# Reading a minibinder's interface with Cas2

The target is the CRISPR-associated protein Cas2 from Zooshikella: MAIYYIAYELHDGELDDYCSMDEVLQKLGAKKIMPFMWFIQLPGSQVKIFEMIKKYLPDPEHDKLLVIKPREVCKTKTLSFIPGTKALAVETPVT

The starting design is a helical minibinder of 66 residues: SKEAEETLEFIIKMMARVEEMMRREKAGGERERLYRHLKEILMDAAMALGFSPEYIRLALREEERQ

Predicted structure:
């Protein structure tokens, strides 16, 4: 189990497209914490979660998807995220 | 890279919206703490792309002028 923050923005997306994406995230057990950001706890890797959500994007060539694995509260900071079609995944290991 | 710059633009837009929402909250409140935490998460994400804190703050200031 790991914590992820998920944000997406559809390029020229219709209301129905946003509703469909929101439904996917809700079925995964995500909670909407901001109008544009979701919180989820899931088993698996950041890459698997990114690829799973990317499949539901109506225009993966132009839609934006960001999956952030936050640092732990206590000491270690692990920051990685996987881009949508226009973003990069960067993993920052901590000693 | 072009993709890192575009991702930064998306992150900056989200940071600006968190800042706006945070300004409406009482200091020390539960929502203010959530927004401060999210701002830290977004800043860390931007830095992980390879951008300096100074560059990120300038980009955020410019976005907030919009």
């Amino acid at each position: 189990m790991a914590i992820y923050y998920i944000a997406y923005e559809l390029h020229d997306g219709e209301l129905d497209d946003y509703c469909s994406m929101d439904e996917v995230l809700q079925k995964l057990g995500a909670k909407k914490i901001m109008p544009f950001m979701w919180f989820i706890q899931l088993p698996g890797s950041q890459v698997k979660i990114f690829e799973m959500i990317k499949k539901y994007l109506p225009d993966p060539e132009h839609d934006k998807l960001l999956v952030i694995k936050p640092r732990e509260v206590c000491k270690t900071k692990t920051l990685s995220f996987i881009p949508g079609t226009k973003a990069l995944a960067v993993e920052t290991p901590v000693t | 890279s072009k993709e890192a710059e575009e991702t930064l633009e998306f992150i900056i837009k989200m940071m600006a919206r968190v800042e706006e929402m945070m300004r409406r909250e009482k200091a020390g409140g539960e929502r203010e703490r959530l927004y401060r935490h999210l701002k830290e998460i977004l800043m860390d994400a931007a830095m992980a792309l390879g951008f300096s804190p100074e560059y990120i703050r300038l980009a955020l200031r410019e976005e907030e002028r919009q």

The site lies mainly on the target's strands. Target Ala7, Ile33, Met34, Met37, Leu66 and Ile68 offer nonpolar surface, with Tyr5, Tyr8, Glu9 and Lys64 alongside them and Pro35, Phe36 and Pro70 in neighboring loops. The binder meets this surface with its first two helices.

Every structure and effect here is computed, by comparing predicted interfaces, and none is measured. Each mutant is built on the baseline, the best design so far, and compared with it. Changes always refer to the binder.

## 1. Phe10→Leu and Ala45→Glu

Problem: Do Phe10→Leu and Ala45→Glu reduce predicted binding to the target?

Solution: Yes, they reduce it sharply, and no reliable bound structure emerges. In the baseline, Phe10 on helix 1 rests against target Ala7, Tyr8, Glu9, Lys64 and Leu66, while Ala45 on helix 2 meets target Ile68. Leucine may cover too little of the first patch, and glutamate may bring an unwelcome charge to the second. The starting design remains the baseline.

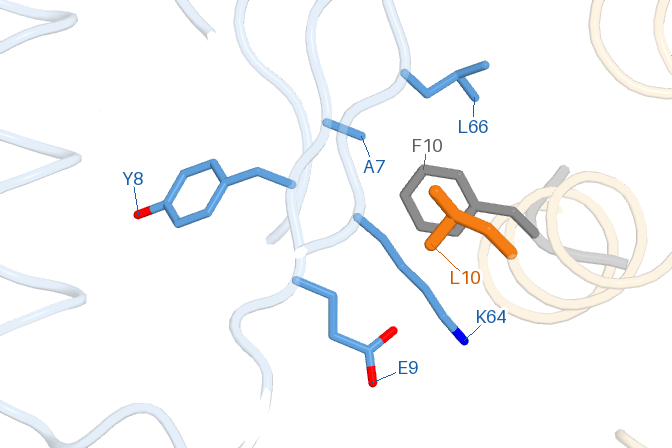
Phe10→Leu beside target Ala7, Tyr8, Glu9, Lys64 and Leu66, with the old side chain gray, the new one orange and target residues blue. Here and below, any dashes link polar atoms that lie close in one sampled model; only those that persist from model to model count as bonds in the text.

## 2. Ala4→Glu, Glu6→Ser, Thr7→Ile and Met14→Lys

Problem: Do Ala4→Glu, Glu6→Ser, Thr7→Ile and Met14→Lys bring about stronger predicted binding than the baseline's?

Solution: No, predicted binding weakens, so the baseline stands. Binder Met14 lies against target Ala7 and Phe36; lysine keeps Phe36 and forms a salt bridge to target Glu9. Earlier in helix 1, Ser6 gives up target Lys86, while Ile7 contacts target Glu91 and Glu4 grazes it. Placing a charge beside nonpolar surface may cost more than the bridge repays, but the binder also shifts and any of the changes could contribute.

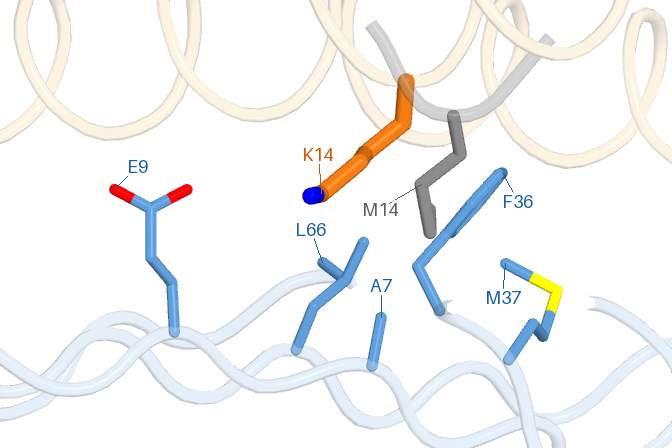
Met14→Lys near target Ala7, Glu9, Phe36, Met37 and Leu66.

## 3. Phe10→Leu and Ala45→Gly

Problem: True or false: relative to the baseline, Phe10→Leu and Ala45→Gly are predicted to favor binding.

Solution: False; they are predicted to disfavor it strongly, leaving no dependable placement on the target. Glycine adds no charge, so charge at binder position 45 cannot explain both this mutant and mutant 1. Their shared loss of Phe10 is the simplest suspect, although glycine also removes the methyl group facing target Ile68 and tends to loosen helices. Neither change is kept.

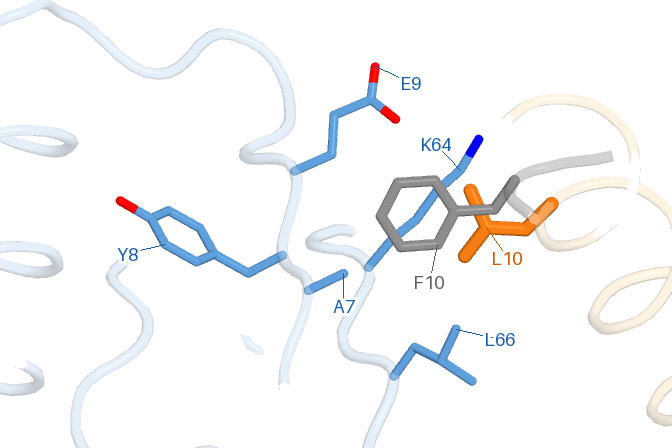
Phe10→Leu among target Ala7, Tyr8, Glu9, Lys64 and Leu66.

## 4. Thr7→Ala and Met21→Tyr

Problem: If Thr7→Ala and Met21→Tyr were the only differences from the baseline, would predicted binding remain the same?

Solution: No, it would increase, and this mutant becomes the baseline. Binder Tyr21, on helix 1, takes over methionine's contacts with target Met34 and Pro35. Aromatic rings often stack well on proline, which may help here. Binder Ala7 drops threonine's faint contacts but is a better helix former, so either change could matter. The binder moves, and its Glu6 leaves target Lys86.

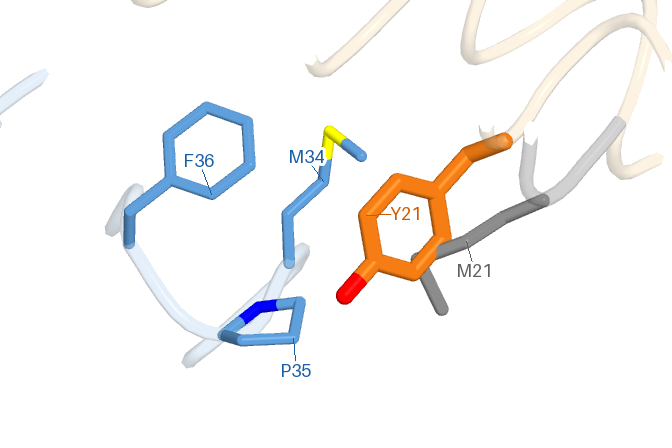
Met21→Tyr beside target Met34, Pro35 and Phe36.

## 5. Leu34→Trp and Ile41→Asp

Problem: Do Leu34→Trp and Ile41→Asp strengthen the binder's modelled hold on the target?

Solution: No, modelled binding gets weaker, and both changes are dropped. On helix 2, Trp34 presses more fully against target Ile33, but Asp41 trades isoleucine's contacts with target Tyr5 and Ile68 for Pro70 alone. Binder His37 loses its hydrogen bond to target Tyr5, and binder Leu38 leaves target Ile33 and Met34. A short, charged side chain probably suits this nonpolar patch poorly.

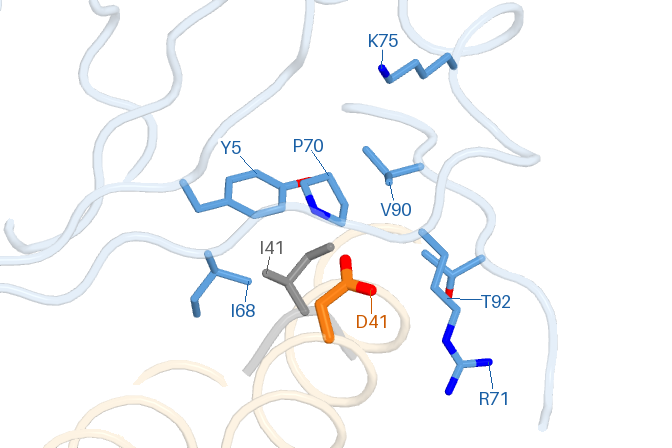
Ile41→Asp near target Tyr5, Ile68 and Pro70.

## 6. Met22→Arg and Glu63→Tyr

Problem: Say whether Met22→Arg and Glu63→Tyr raise predicted binding.

Solution: They do, and both join the baseline. Neither position, on helices 1 and 3 respectively, has a lasting target contact before or after. The binder settles differently, with its Tyr21 gaining target Phe36 and its Val18 losing target Met34. Any benefit seems indirect, and the contacts do not explain it.

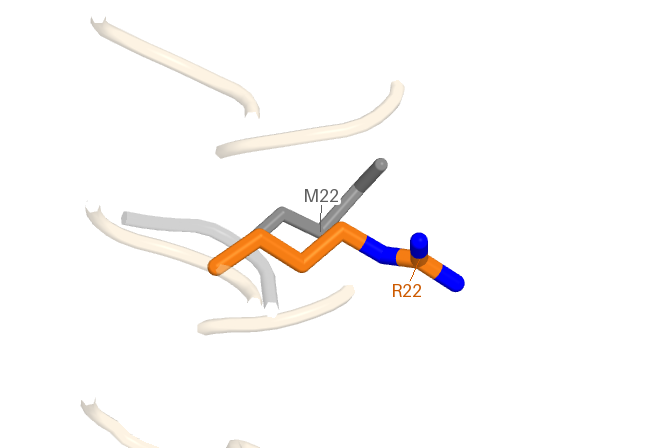
Met22→Arg, with the old binder laid onto the new pose and no target residue close enough to draw.

## 7. Met14→Asn and Gly29→Ser

Problem: Do Met14→Asn and Gly29→Ser reduce predicted binding to the target?

Solution: No, predicted binding holds, and the baseline is unchanged. Binder Met14 leans on target Phe36, whereas the shorter asparagine only brushes target Ala7, Phe36, Met37 and Leu66. Binder position 29, in a loop, stays clear of the target. Binder His37 loses its hydrogen bond as well, so neither that bond nor a large nonpolar residue at 14 appears essential.

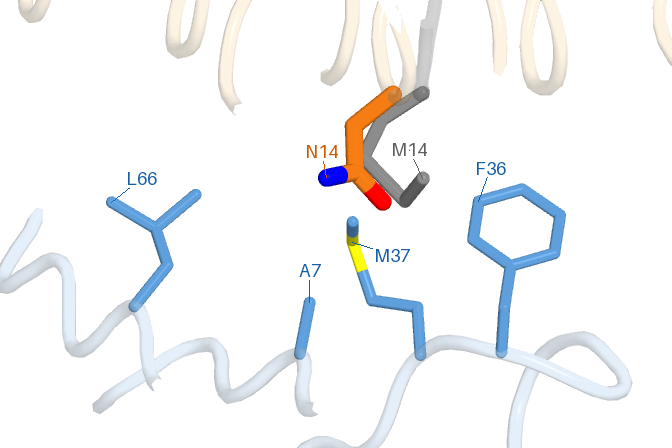
Met14→Asn near target Ala7, Phe36, Met37 and Leu66.

## 8. Glu6→Met and Leu38→Arg

Problem: Do Glu6→Met and Leu38→Arg bring about stronger predicted binding than the baseline's?

Solution: No, predicted binding weakens, and the mutant is set aside. Binder Leu38, on helix 2, nestles among target Tyr5, Ile33, Met34 and Met37; arginine retains only Ile33 and Met34. Binder Met6 makes firmer contact with target Thr85 than glutamate does. The likely cost is replacing leucine's compact fit with a long, charged side chain.

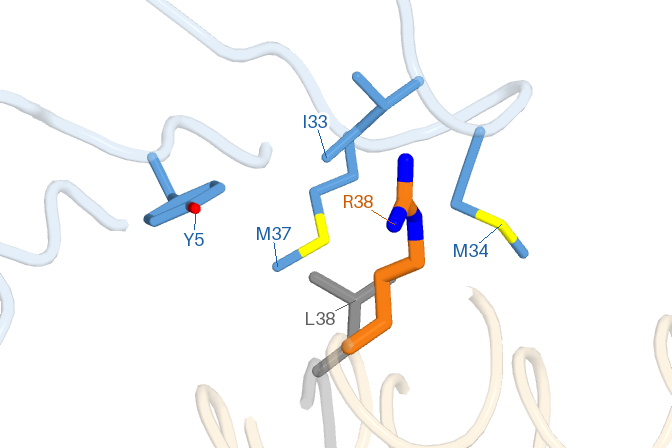
Leu38→Arg among target Tyr5, Ile33, Met34 and Met37.

## 9. Glu6→Arg, Ala7→Leu, Phe10→Leu and Tyr35→Arg

Problem: True or false: relative to the baseline, Glu6→Arg, Ala7→Leu, Phe10→Leu and Tyr35→Arg are predicted to favor binding.

Solution: False; they are predicted to disfavor it greatly, and the complex cannot be modelled with confidence. In the baseline, which stays, binder Glu6 skims target Gly84 and Thr85, binder Ala7 meets target Phe81, and binder Tyr35 covers target Met34. Any of these could matter, but Leu10 recurs with different companions and the same result, adding to the suspicion that the ring is needed.

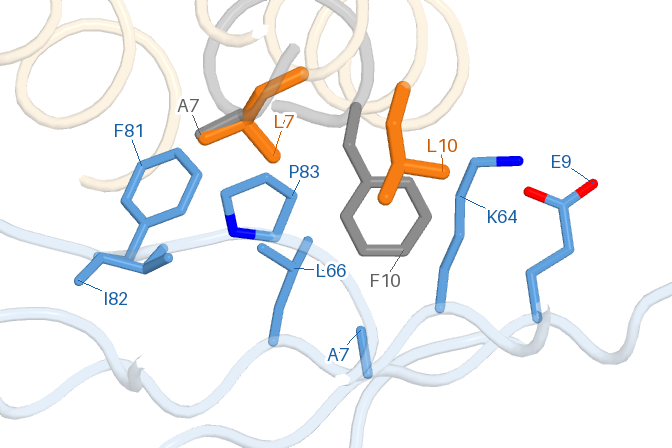
Phe10→Leu and Ala7→Leu near target Ala7, Glu9, Lys64, Leu66 and Phe81.

## 10. Val18→Ala and Tyr21→Phe

Problem: If Val18→Ala and Tyr21→Phe were the only differences from the baseline, would predicted binding remain the same?

Solution: No, it would decrease, so neither is adopted. Binder Tyr21 spans target Met34, Pro35 and Phe36, but phenylalanine keeps only Pro35. Binder position 18 switches from target Phe36 to Met34, and binder Met14 also leaves Phe36. Trimming two neighboring side chains seems to loosen the cover over this loop, though the missing hydroxyl cannot be blamed separately.

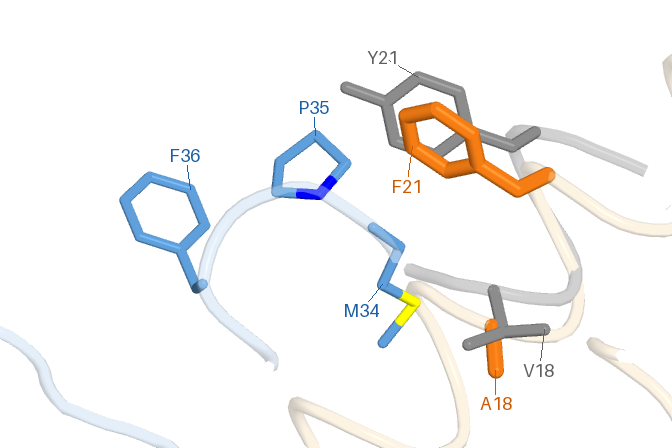
Tyr21→Phe and Val18→Ala beside target Met34, Pro35 and Phe36.

## 11. Glu6→Ala, Ala7→Thr, Glu20→Ala and Arg22→Met

Problem: Do Glu6→Ala, Ala7→Thr, Glu20→Ala and Arg22→Met strengthen the binder's modelled hold on the target?

Solution: No, modelled binding stays roughly where it was, as does the baseline. Binder Ala6 sheds glutamate's glancing contacts, Thr7 exchanges target Phe81 for a light touch on target Leu66, and positions 20 and 22 remain off the interface. Two adopted changes are reversed without evident cost, suggesting that neither binder Ala7 nor Arg22 is essential.

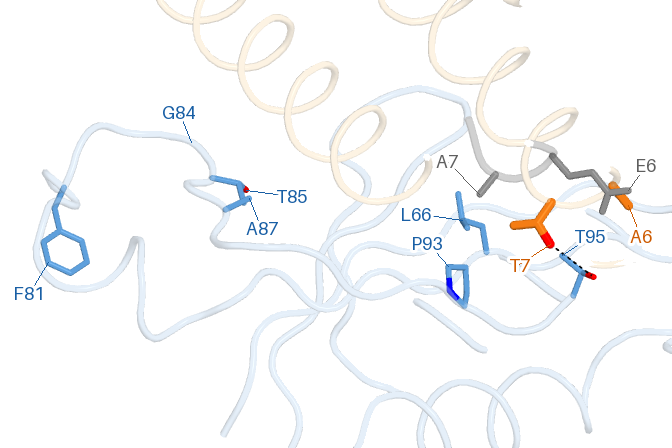
Ala7→Thr and Glu6→Ala near target Leu66, Phe81, Gly84 and Thr85.

## 12. Glu6→Asn, Arg17→Phe, Leu38→Phe and Ala45→Leu

Problem: Say whether Glu6→Asn, Arg17→Phe, Leu38→Phe and Ala45→Leu raise predicted binding.

Solution: They don't; they lower it steeply, and the baseline stands. Binder Asn6 is out of contact, Phe17 keeps target Phe36, Phe38 keeps all of leucine's partners, and Leu45 adds target Leu66 to Ile68. However, binder Tyr21 loses target Met34 and binder Leu42 loses target Met37. Extra bulk may wedge the helices out of position, but the contacts hardly explain so large a fall.

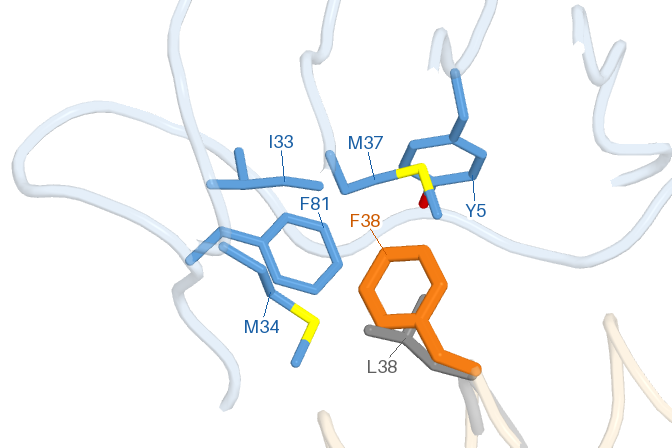
Leu38→Phe near target Tyr5, Ile33, Met34 and Met37, with the old binder laid onto the new pose.

## 13. Ala7→Thr and Arg57→Glu

Problem: Do Ala7→Thr and Arg57→Glu reduce predicted binding to the target?

Solution: No, predicted binding holds, and the baseline carries on. Binder Thr7 again leaves target Phe81 and grazes target Leu66. The charge reversal at binder position 57, on helix 3, lies away from the target. With threonine tolerated again, Tyr21 looks the likelier source of mutant 4's gain, although it is never tested alone.

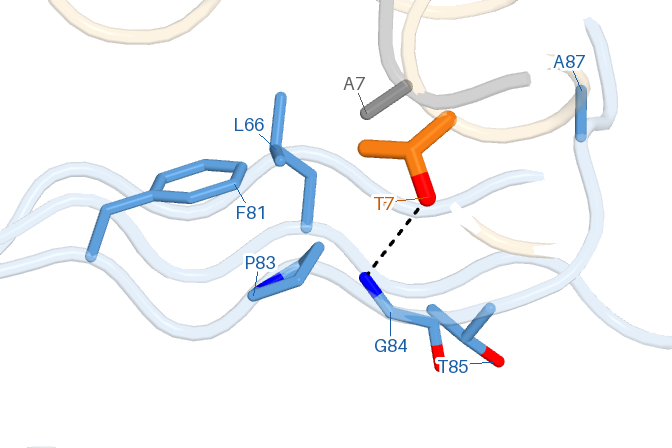
Ala7→Thr near target Leu66, Phe81, Pro83 and Thr85.

## 14. Phe10→Tyr, Tyr35→Arg, Leu42→Tyr and Ala48→Gln

Problem: Do Phe10→Tyr, Tyr35→Arg, Leu42→Tyr and Ala48→Gln bring about stronger predicted binding than the baseline's?

Solution: No, predicted binding weakens drastically, with no trustworthy bound arrangement, and nothing is kept. Tyrosine preserves the ring at binder position 10, but its hydroxyl may not fit there. The mutant also replaces binder Tyr35 against target Met34, enlarges binder Leu42 against target Met37, and lengthens binder Ala48 near target Lys77 and Leu79. The cause cannot be singled out.

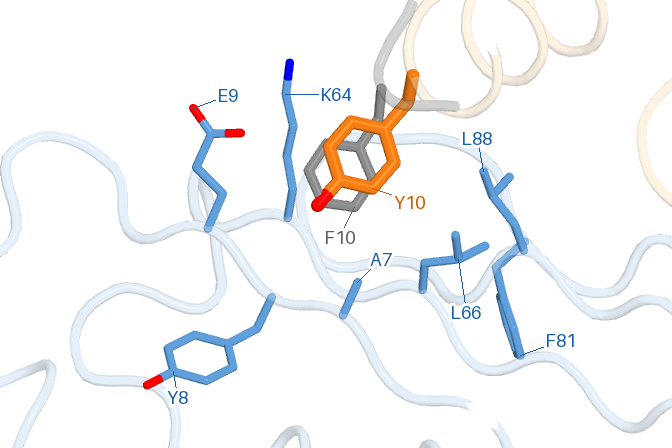
Phe10→Tyr among target Ala7, Tyr8, Glu9, Lys64 and Leu66.

## 15. Glu3→Asp, Glu6→Tyr, Ile41→Trp and Ala48→Thr

Problem: True or false: relative to the baseline, Glu3→Asp, Glu6→Tyr, Ile41→Trp and Ala48→Thr are predicted to favor binding.

Solution: False; predicted binding is essentially unaffected, so the baseline stays. Binder Trp41 keeps target Tyr5 and Ile68 and reaches Pro70, Arg71 and Thr92. Binder Tyr6 hydrogen-bonds to the backbone of target His62, and Thr48 meets target Leu79. Meanwhile, binder Asp3 eases off target Pro83, His37 loses its hydrogen bond, and Leu38 leaves target Met34 and Met37. Gains at the edge may simply offset losses in the center.

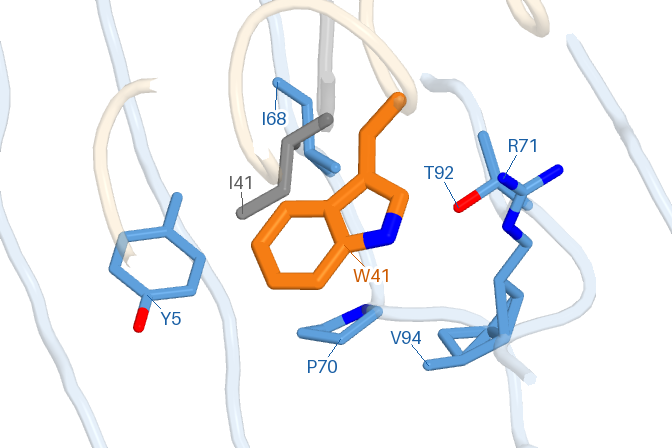
Ile41→Trp near target Tyr5, Ile68, Pro70, Arg71 and Thr92.

## 16. Phe10→Ala and Lys13→Arg

Problem: If Phe10→Ala and Lys13→Arg were the only differences from the baseline, would predicted binding remain the same?

Solution: No, it would decrease greatly, and both changes are discarded. Binder Ala10 retains none of phenylalanine's contacts, and Arg13, though still positive, fails to reproduce lysine's salt bridge to target Glu9. Binder Tyr21 also loses target Phe36, and Leu42 loses target Met37. Helix 1 appears to have lost its anchor.

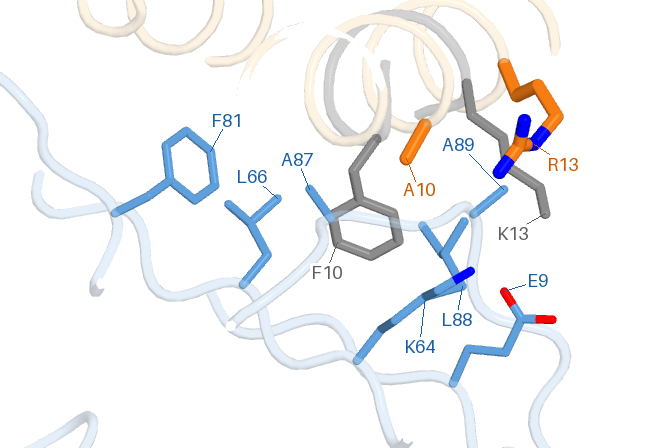
Phe10→Ala and Lys13→Arg near target Glu9, Lys64 and Leu66.

## 17. Glu6→Ala, Met14→Asn, Met43→Phe and Asp44→Asn

Problem: Do Glu6→Ala, Met14→Asn, Met43→Phe and Asp44→Asn strengthen the binder's modelled hold on the target?

Solution: Yes, they strengthen modelled binding, and all four enter the baseline. Binder Asn14 keeps methionine's contact with target Phe36, while Ala6 and Phe43 make no lasting target contact. On helix 2, Asn44 actually gives up aspartate's salt bridge to target Lys77. Removing two negative charges or altering the binder's internal packing might help, but the contacts do not account for the gain.

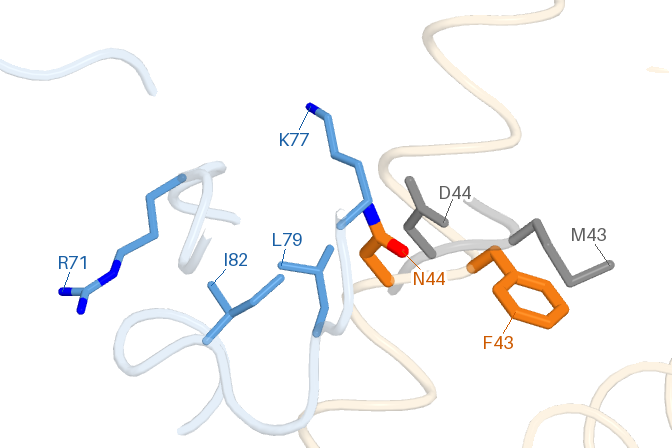
Asp44→Asn and Met43→Phe near target Arg71, Lys77, Leu79 and Ile82.

## 18. Ala7→Gly and Ala48→Lys

Problem: Say whether Ala7→Gly and Ala48→Lys raise predicted binding.

Solution: They don't; they lower it severely, and no convincing complex is predicted. Neither binder alanine has a steady target contact in the baseline, so lost contacts offer no explanation. Glycine may destabilize helix 1, or lysine may be repelled by nearby target Lys69 and Arg71. Neither change is carried forward.

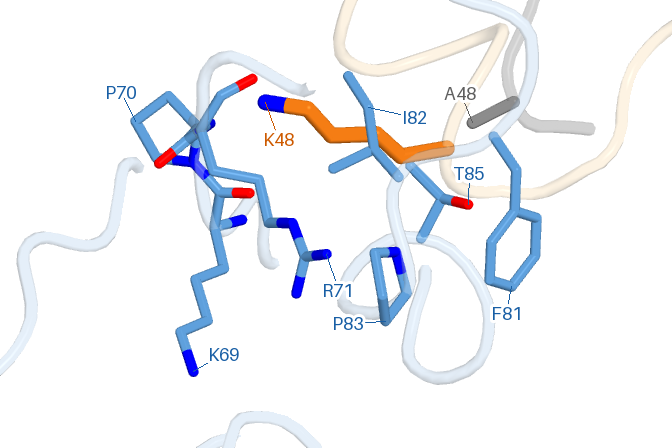
Ala48→Lys near target Lys69, Pro70 and Arg71, with the mutant laid onto the earlier design's pose.

## What this target wants from a binder

The best design overall is mutant 17: SKEAEAALEFIIKNMARVEEYRRREKAGGERERLYRHLKEILFNAAMALGFSPEYIRLALREYERQ

It carries Glu6→Ala, Thr7→Ala, Met14→Asn, Met21→Tyr, Met22→Arg, Met43→Phe, Asp44→Asn and Glu63→Tyr. Its interface is confidently modelled, and it is predicted to bind far better than the starting design.

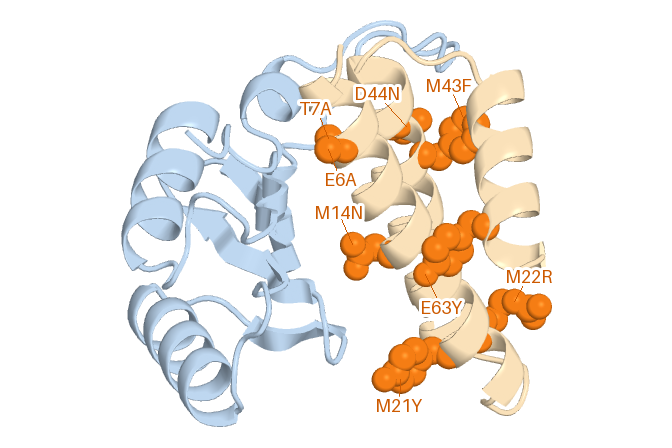
The final complex, with the target pale blue, the binder pale orange and side chains that differ from the start as orange spheres.

On the binder's first helix, the predictions favor phenylalanine at 10, against the target strands bearing Ala7 and Leu66. Every mutant replacing it fares far worse, though each has other changes too. Beside it, binder Ile11 covers target Leu66 and binder Lys13 pairs with target Glu9. Binder Arg17, Val18 and Tyr21 together cover the target's Met34 to Phe36 stretch, while neutral asparagine is accepted at 14.

On the second helix, the predictions favor a fitted nonpolar face: binder Tyr35 on target Met34, Leu38 among target Tyr5, Ile33, Met34 and Met37, Leu42 on target Met37, and small Ala45 on target Ile68. Binder position 41 appears to need a nonpolar side chain, with room for isoleucine or tryptophan. The hydrogen bond from binder His37 seems dispensable.

Because the changes come in groups, the cautions are inferences. The predictions lean against charge at binder positions 38 and 41, extra bulk at 38 and 45, glycine within the contacting helices, and long polar side chains at 48. They favor preserving the central fit over collecting extra contacts at the edge.